# Nanobody substitutions against a MerR-family regulator

The target is a MerR-family transcriptional regulator from Halalkalibacterium halodurans.

Target sequence: MKINDVSQKTGLPISTLRFYERKNLIPDTLLTRDVNNYRIYNEKVVDYLEDVKTLLSIGFTLNDLSTLNSQERTLTYEEKMKFVENKLKEIEHKRKKLEKSKKILSEILGGKAHFKTKC

Starting nanobody, numbered sequentially along the chain: QVQLQESGGGLVQAGGSLRLSCAASGGTSSLNGMGWFRQAPGKEREFVAASNYVFGSTYYADSVRGRFTISRDNAKNTVYLEMNSLKPEDTAVYYCAAFKGGSFFPVAQEVYNFWGQGTQVTVSS

Backbone model:
């Protein structure tokens, strides 16, 4: 597959795909170069990139993904579970902040109704 | 549709060895990896080992590290589990599984799209 085909199938911009390559996030098993030095992707890259998108959408960072799939060091089962544990703690912290924000917005609406009845 | 067939299960004495095989067929070019899970009577299914085809990496549960080896034959779309120094607590139904996604967390059973029927491994004391 050419980079434009991958972009169309994943919805990722070509610039993002080039950025992921520069960050070593595209495994060598999924990307090679033709005689003209154009990128040739293995068809498996589409499912791989959908996984990248999903993990980013739930709060993983590009550095997290690089660490989780480092070719230099394979993480153990327990180390991967620690990544999940830490991400859950981050999500709970964000949930608490959102709950505080929701209470503030509710008070503003109540204050609007309050001002309306006082006026 | 991907189909998985386990073989090689059986009865073995403690300290013995066994080799499980799992052959994948049907649409296998879309697979990003394969792995093994096991379920002992009255227990939850647990991760044993996985082979990630995207990164060429292998993963093991701590309970089997150093005793079990996962390997693959890409030409045959087959994954193997060599089980050495077997213990009575290794007694379980062993399931082969395969994933299209989940290359980052092949230890989580929820990322596996296809499952075999299982093969019984019994380790006598």
């Amino acid at each position: 597959m050419k980079i434009n085909d991958v972009s169309q199938k994943t919805g990722l911009p070509i610039s993002t795909l080039r950025f992921y390559e520069r960050k070593n996030l595209i495994p060598d098993t999924l990307l090679t170069r033709d005689v003209n030095n154009y990128r040739i992707y293995n068809e498996k890259v589409v499912d791989y990139l959908e996984d990248v998108k999903t993990l980013l959408s739930i709060g993983f960072t590009l550095n997290d993904l690089s660490t989780l799939n480092s070719q230099e060091r394979t993480l153990t089962y327990e180390e991967k579970m620690k990544f999940v544990e830490n991400k859950l703690k981050e999500i709970e912290h964000k949930r608490k902040k959102l709950e505080k924000s929701k209470k503030i917005l509710s008070e503003i609406l109540g204050g609007k109704a309050h001002f309306k009845t006082k006026c | 549709q991907v189909q998985l067939q386990e073989s090689g299960g059986g009865l073995v004495q403690a300290g013995g060895s066994l080799r499980l095989s799992c052959a994948a067929s049907g649409g296998t070019s879309s697979l990003n990896g394969m792995g093994w899970f096991r379920q002992a009577p009255g227990k939850e299914r647990e991760f044993v080992a996985a082979s990630n085809y995207v990164f060429g990496s292998t993963y093991y549960a701590d309970s089997v590290r150093g005793r079990f080896t996962i390997s693959r034959d890409n030409a045959k779309n087959t994954v193997y589990l060599e089980m050495n120094s077997l213990k009575p607590e290794d007694t379980a139904v062993y399931y082969c599984a395969a994933f299209k996604g989940g290359s980052f967390f092949p230890v989580a059973q929820e990322v596996y799209n296809f499952w075999g029927q299982g093969t019984q491994v019994t380790v006598s004391s």

All structures and binding changes here are computational predictions, not measurements.

## Trial 1: F104I

In the starting design, the first parent, F104 of CDR3 lay against target Y48, D51, V52, L55, L65 and N69, and its backbone hydrogen-bonded to target K80. Replacing it with isoleucine was predicted to diminish binding. The variant could not be placed reliably. Isoleucine is hydrophobic but shorter and branched near the backbone, so it probably could not fill the ring's space.

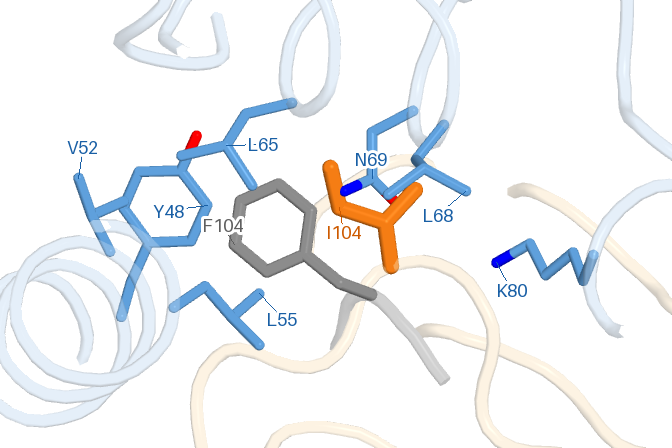
F104I overlaid on the parent's pose near target Y48, V52, L55 and L65, with the old side chain gray, the new one orange and target residues blue. Only one of the repeated predictions is pictured each time, with dashes for its possible hydrogen bonds; the text counts only contacts that most of the models share.

## Trial 2: N52D/S57D/F104A

In CDR2, N52 had no consistent target contact and S57 only grazed target T74, while F104 occupied its largely hydrophobic pocket. The calculation disfavored the combination, and no dependable binding geometry emerged. Losing the ring was a plausible cause, although the added negative charges may have contributed.

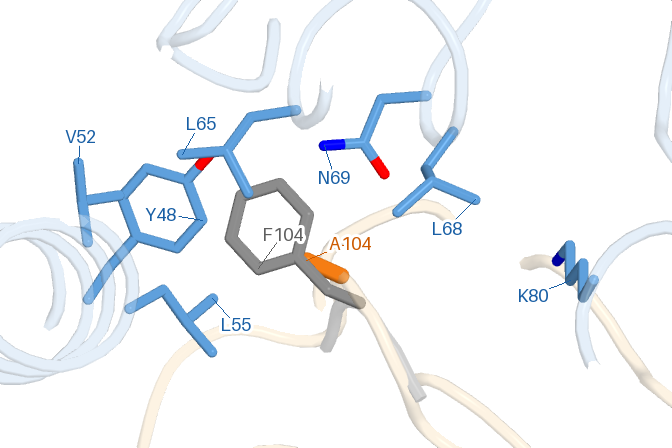
F104A beside target Y48, V52, L55 and L65.

## Trial 3: F105D

The neighboring CDR3 residue, F105, rested against target L55, F60, L68 and V84. Aspartate here was predicted to diminish binding and left the docking uncertain. A short carboxylate would be costly to bury among these nonpolar side chains and would cover little of them.

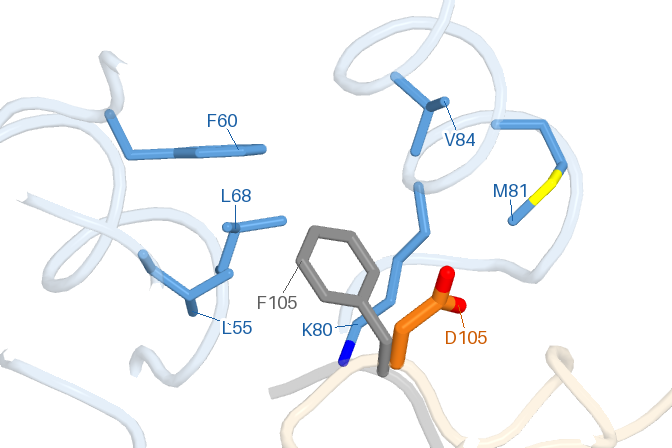
F105D overlaid on the parent's pose near target L55, F60, L68 and V84.

## Trial 4: V54W

V54 in CDR2 contacted target P27, L30 and Y48, with a backbone hydrogen bond to target T29. Tryptophan was disfavored by the calculation. No trustworthy arrangement was found, perhaps because the indole was too bulky for a site that accommodated valine.

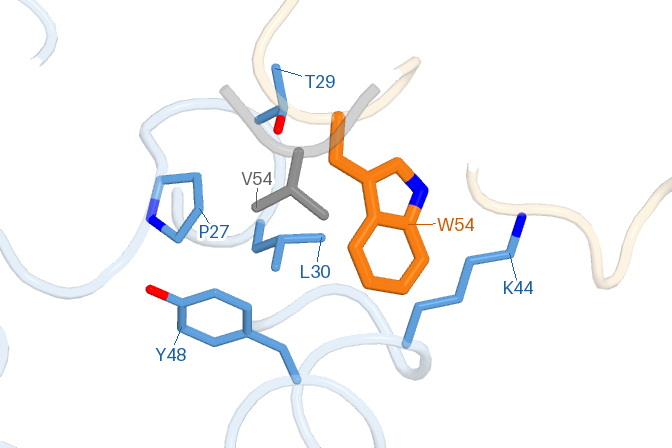
V54W beside target P27, T29, L30 and Y48.

## Trial 5: G102H/F105I

Both substitutions fell in CDR3, where the G102 backbone hydrogen-bonded to target D51 and F105 met the nonpolar patch around target L68. Together they were predicted to diminish binding, and the complex was poorly defined. Histidine may have crowded the backbone's approach, or isoleucine may have underfilled the patch.

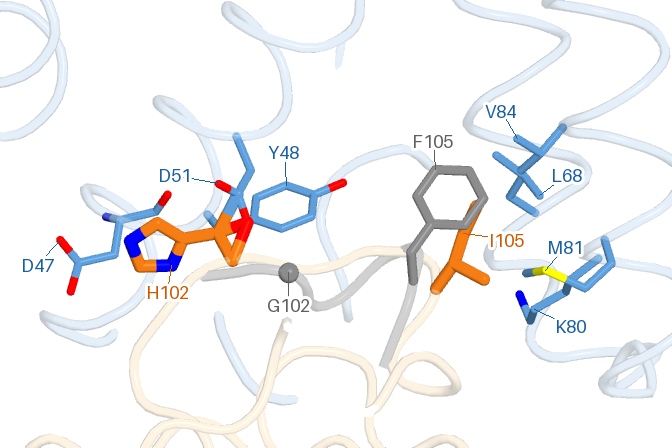
G102H/F105I near target D51, L68 and V84.

## Trial 6: F55M/F104I

The nanobody's F55, in CDR2, touched target P27, Y48 and N69, while F104 sat in the pocket beside target V52 and L65. The calculation disfavored exchanging both rings for aliphatic side chains and gave no reliable placement. F104I had already been unfavorable alone, so this revealed little about methionine at 55.

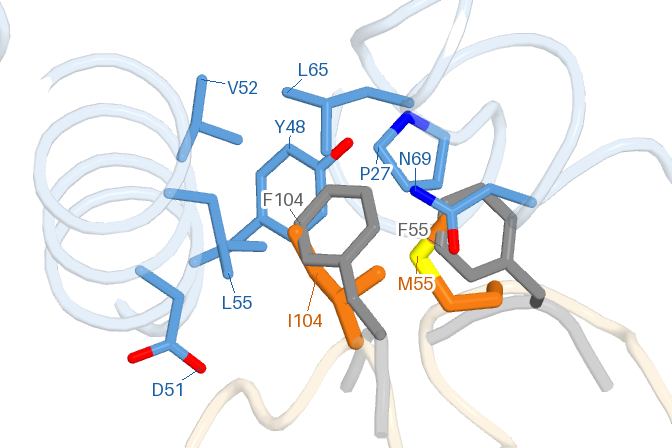
F55M/F104I near target P27, Y48, V52 and N69.

## Trial 7: F104M

This substitution put a flexible hydrophobic chain where F104 had contacted target Y48, V52, L55 and L65. Binding was predicted to diminish, with the orientation left unresolved. Taken with isoleucine, this suggested that the pocket needed the broad, rigid shape of a ring as well as hydrophobicity.

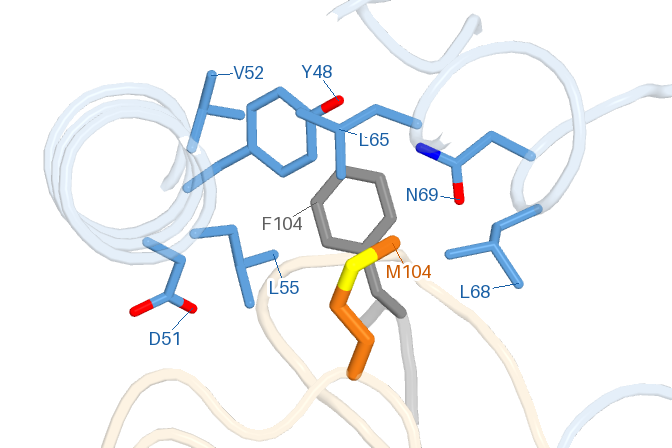
F104M beside target Y48, V52, L55 and L65.

## Trial 8: L31I/K100R/S103L

L31 in CDR1 made a backbone hydrogen bond to target K44. In CDR3, K100 lay against target D47, and the S103 backbone bonded to target D51. The set was disfavored by the calculation and yielded no convincing complex. The old contacts did not explain why, since arginine keeps the positive charge and backbone bonds can survive side-chain changes.

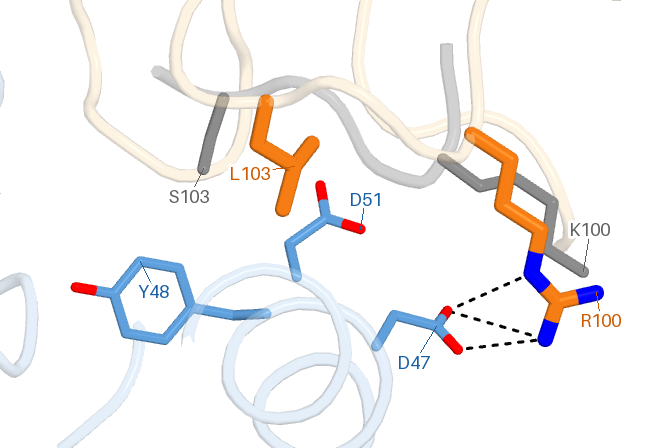
K100R and S103L near target D47, Y48 and D51.

## Trial 9: G56R

G56 in CDR2 had no regular contact with the target. Arginine was predicted to boost binding, and the variant became the parent. R56 formed a salt bridge with target D28 and leaned against target T29. Its long, positive side chain probably helped by reaching an acidic group that glycine could not.

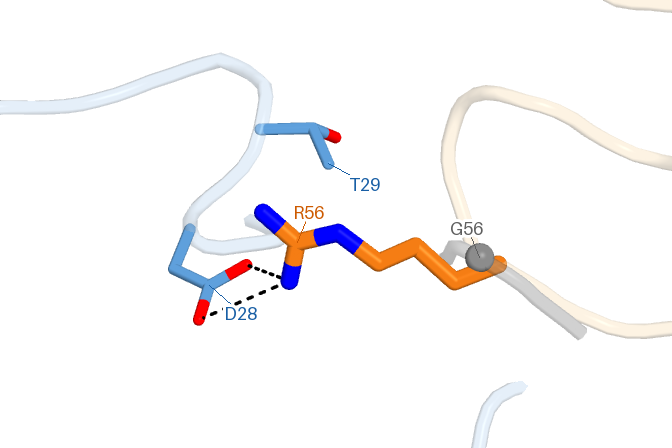
G56R beside target D28 and T29.

## Trial 10: Y53L/F55S/F104E

In CDR2, Y53 brushed target T29 and F55 contacted target P27, Y48 and N69; F104 still filled its pocket. The calculation strongly disfavored replacing all three rings. No credible docking remained. Glutamate among nonpolar residues and near target D51 was a likely liability, though its effect was not isolated.

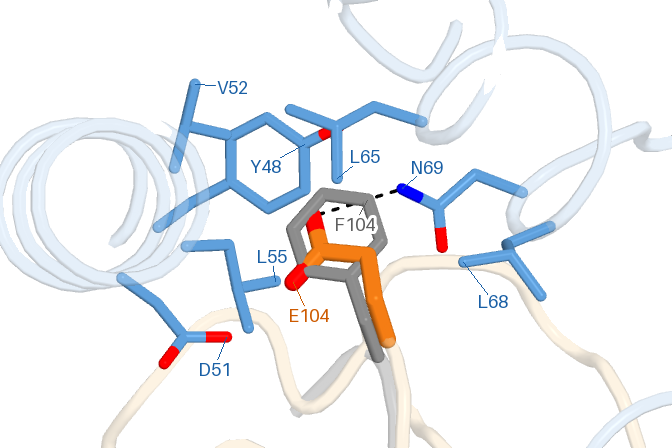
F104E beside target Y48, D51, V52 and L55.

## Trial 11: S29Q/R56Y/F104K

The backbone of S29 in CDR1 bonded to target K44, R56 paired with target D28, and F104 lay among target Y48, V52, L55 and L65. These substitutions were predicted to diminish binding sharply, and placement was unreliable. Tyrosine could not make the salt bridge, and lysine brought charge into a mostly nonpolar pocket; either could have mattered.

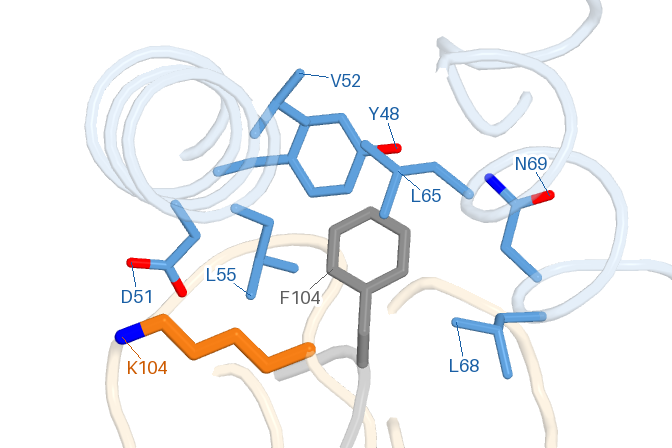
F104K overlaid on the parent's pose near target Y48, V52, L55 and L65.

## Trial 12: S29T/R56K/G101E

Here S29, with its backbone bond to target K44, changed along with R56, the partner of target D28, and G101 of CDR3, which skimmed target D47, Y48 and D51. The combination was heavily disfavored by the calculation and had no well-defined binding mode. Glutamate may have been repelled by the nearby aspartates. Whether lysine alone could replace R56 remained unknown.

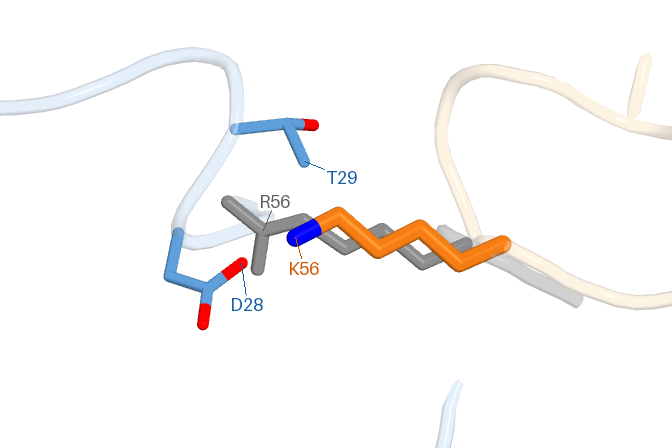
R56K beside target D28 and T29.

## Trial 13: L31I/N32S

Both CDR1 residues met target K44, L31 through a backbone hydrogen bond and N32 by resting against it. The pair was predicted to boost binding greatly and was carried into the new parent.

I31 and S32 made only glancing contact with target K44. Elsewhere, S29 gained a hydrogen bond to target E43, the G102 backbone gained one to target N69, and V54 lost contact with target Y48. The benefit may have come from a resettling of the loops, but neither substitution could be credited individually. L31I had also been in trial 8, so a disfavored set need not rule out each member.

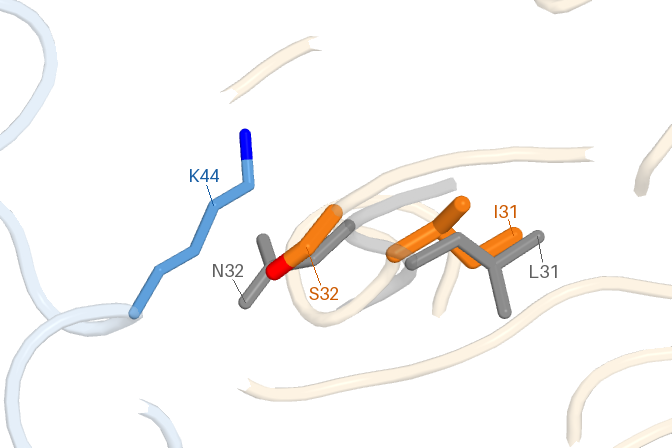
L31I/N32S beside target K44.

## Trial 14: F105Y

F105 in this parent contacted target F60, L68 and V84. Adding a hydroxyl to its ring was predicted to diminish binding substantially. Y105 retained only target V84. V54 regained target Y48, but Y59 lost target T74, K100 lost target D47, and G102 lost its bond to target N69. As with aspartate, the nonpolar site seemed to resist a polar group, and the longer side chain may have displaced CDR3.

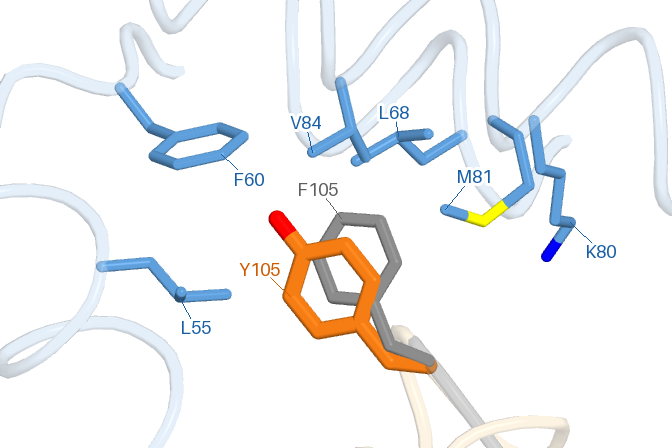
F105Y beside target F60, L68 and V84.

## Trial 15: V54N/F55W/R56N

These consecutive CDR2 residues covered adjoining target surfaces: V54 met P27, T29 and L30, F55 met P27, Y48 and N69, and R56 met D28 and T29. The calculation disfavored the variant by a wide margin and could not dock it with confidence. Added polarity at 54, added bulk at 55 and lost charge at 56 were all possible causes.

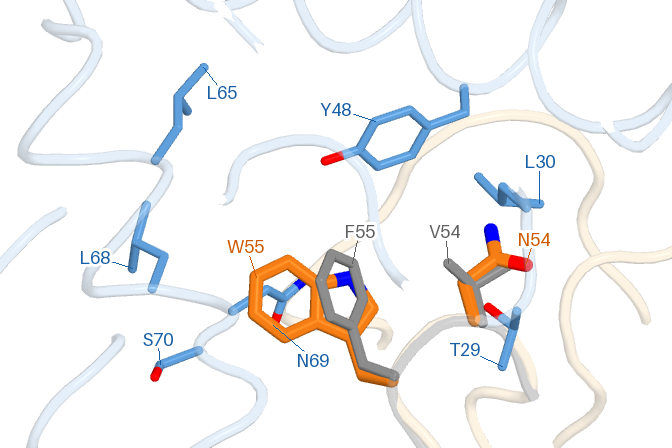
V54N and F55W overlaid on the parent's pose near target T29, L30, Y48 and N69.

## Trial 16: S32R

S32 in CDR1 only lightly contacted target K44. With arginine, binding was predicted to diminish greatly, and the geometry became uncertain. A large positive side chain beside a lysine could cause both crowding and repulsion, so sparse contact evidently did not imply free space.

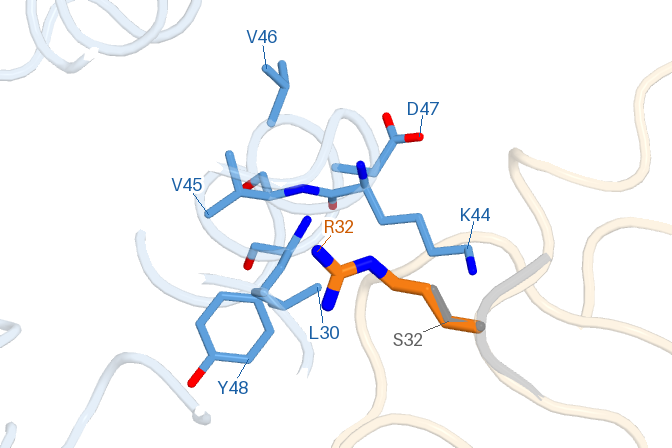
S32R overlaid on the parent's pose near target K44, D47 and Y48.

## Trial 17: V107N

V107 in CDR3 lay against target Y77. Asparagine was favored by the calculation and joined the parent. N107 kept the contact with target Y77, while the nanobody's Y59 lost a hydrogen bond to target K80. These contacts did not account for the gain.

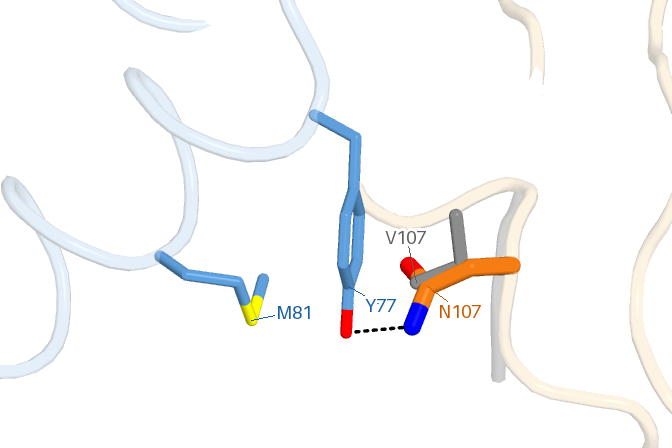
V107N beside target Y77 and M81.

## Trial 18: F55L/S103L/V111K

F55 in CDR2 touched target P27, Y48, N69 and S70. In CDR3, S103 grazed target D51 and N69, and V111 had no persistent contact. The three substitutions were predicted to boost binding and were retained.

K111 formed a salt bridge with target D51. The nanobody's L55 kept target P27 and N69, and L103 stayed marginal, brushing target D51, N69 and K80. Framework R65 gained a salt bridge to target E78, F104 gained contact with target D51, and P106 with target Y77, while S57 lost target T74. The new charge pairs offered a plausible explanation, although no substitution was tested alone.

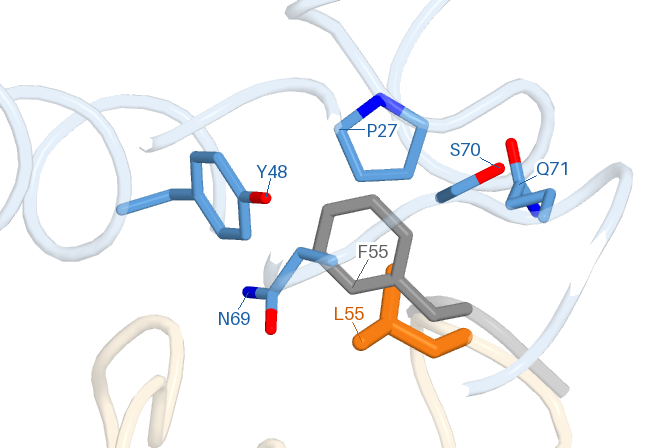
F55L beside target P27, Y48, N69 and S70.

## The final design

The best design carried L31I/N32S/F55L/G56R/S103L/V107N/V111K. The calculation favored it strongly over the start and modelled its interface with confidence.

Final sequence: QVQLQESGGGLVQAGGSLRLSCAASGGTSSISGMGWFRQAPGKEREFVAASNYVLRSTYYADSVRGRFTISRDNAKNTVYLEMNSLKPEDTAVYYCAAFKGGLFFPNAQEKYNFWGQGTQVTVSS

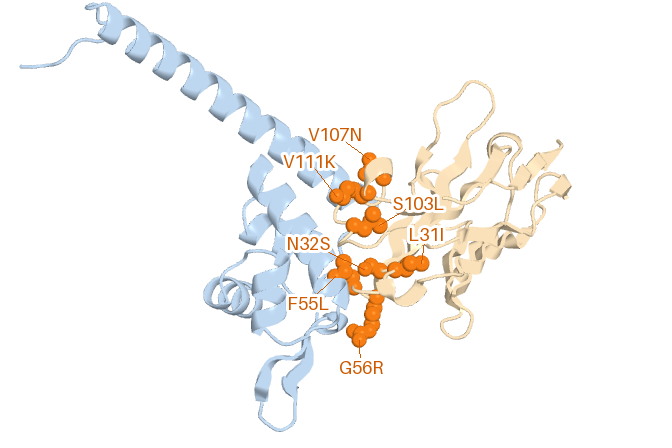
The final complex, with the target pale blue, the nanobody pale orange and side chains differing from the start shown as orange spheres.

## What the predictions favor

The predictions favor phenylalanine at nanobody positions 104 and 105, the first against target Y48, V52, L55 and L65, the second against target L55, F60, L68 and V84. Every variant that changed either was disfavored, even single changes as mild as F104M and F105Y.

Around this core, they favor positive side chains that reach target acids: R56 to D28 most clearly, with K111 to D51 and R65 to E78 supported less directly. In CDR2, compact V54 appears to suit target P27 and L30, and leucine can serve at 55. The final model also keeps G102 backbone bonds to target D51 and N69, serine at 32 near target K44, and asparagine at 107 against target Y77.

The predictions argue against polar, charged or smaller residues at 104 and 105, tryptophan at 54 and arginine at 32. On weaker evidence from combined substitutions, they also discourage an acid at 101, beside target D47 and D51.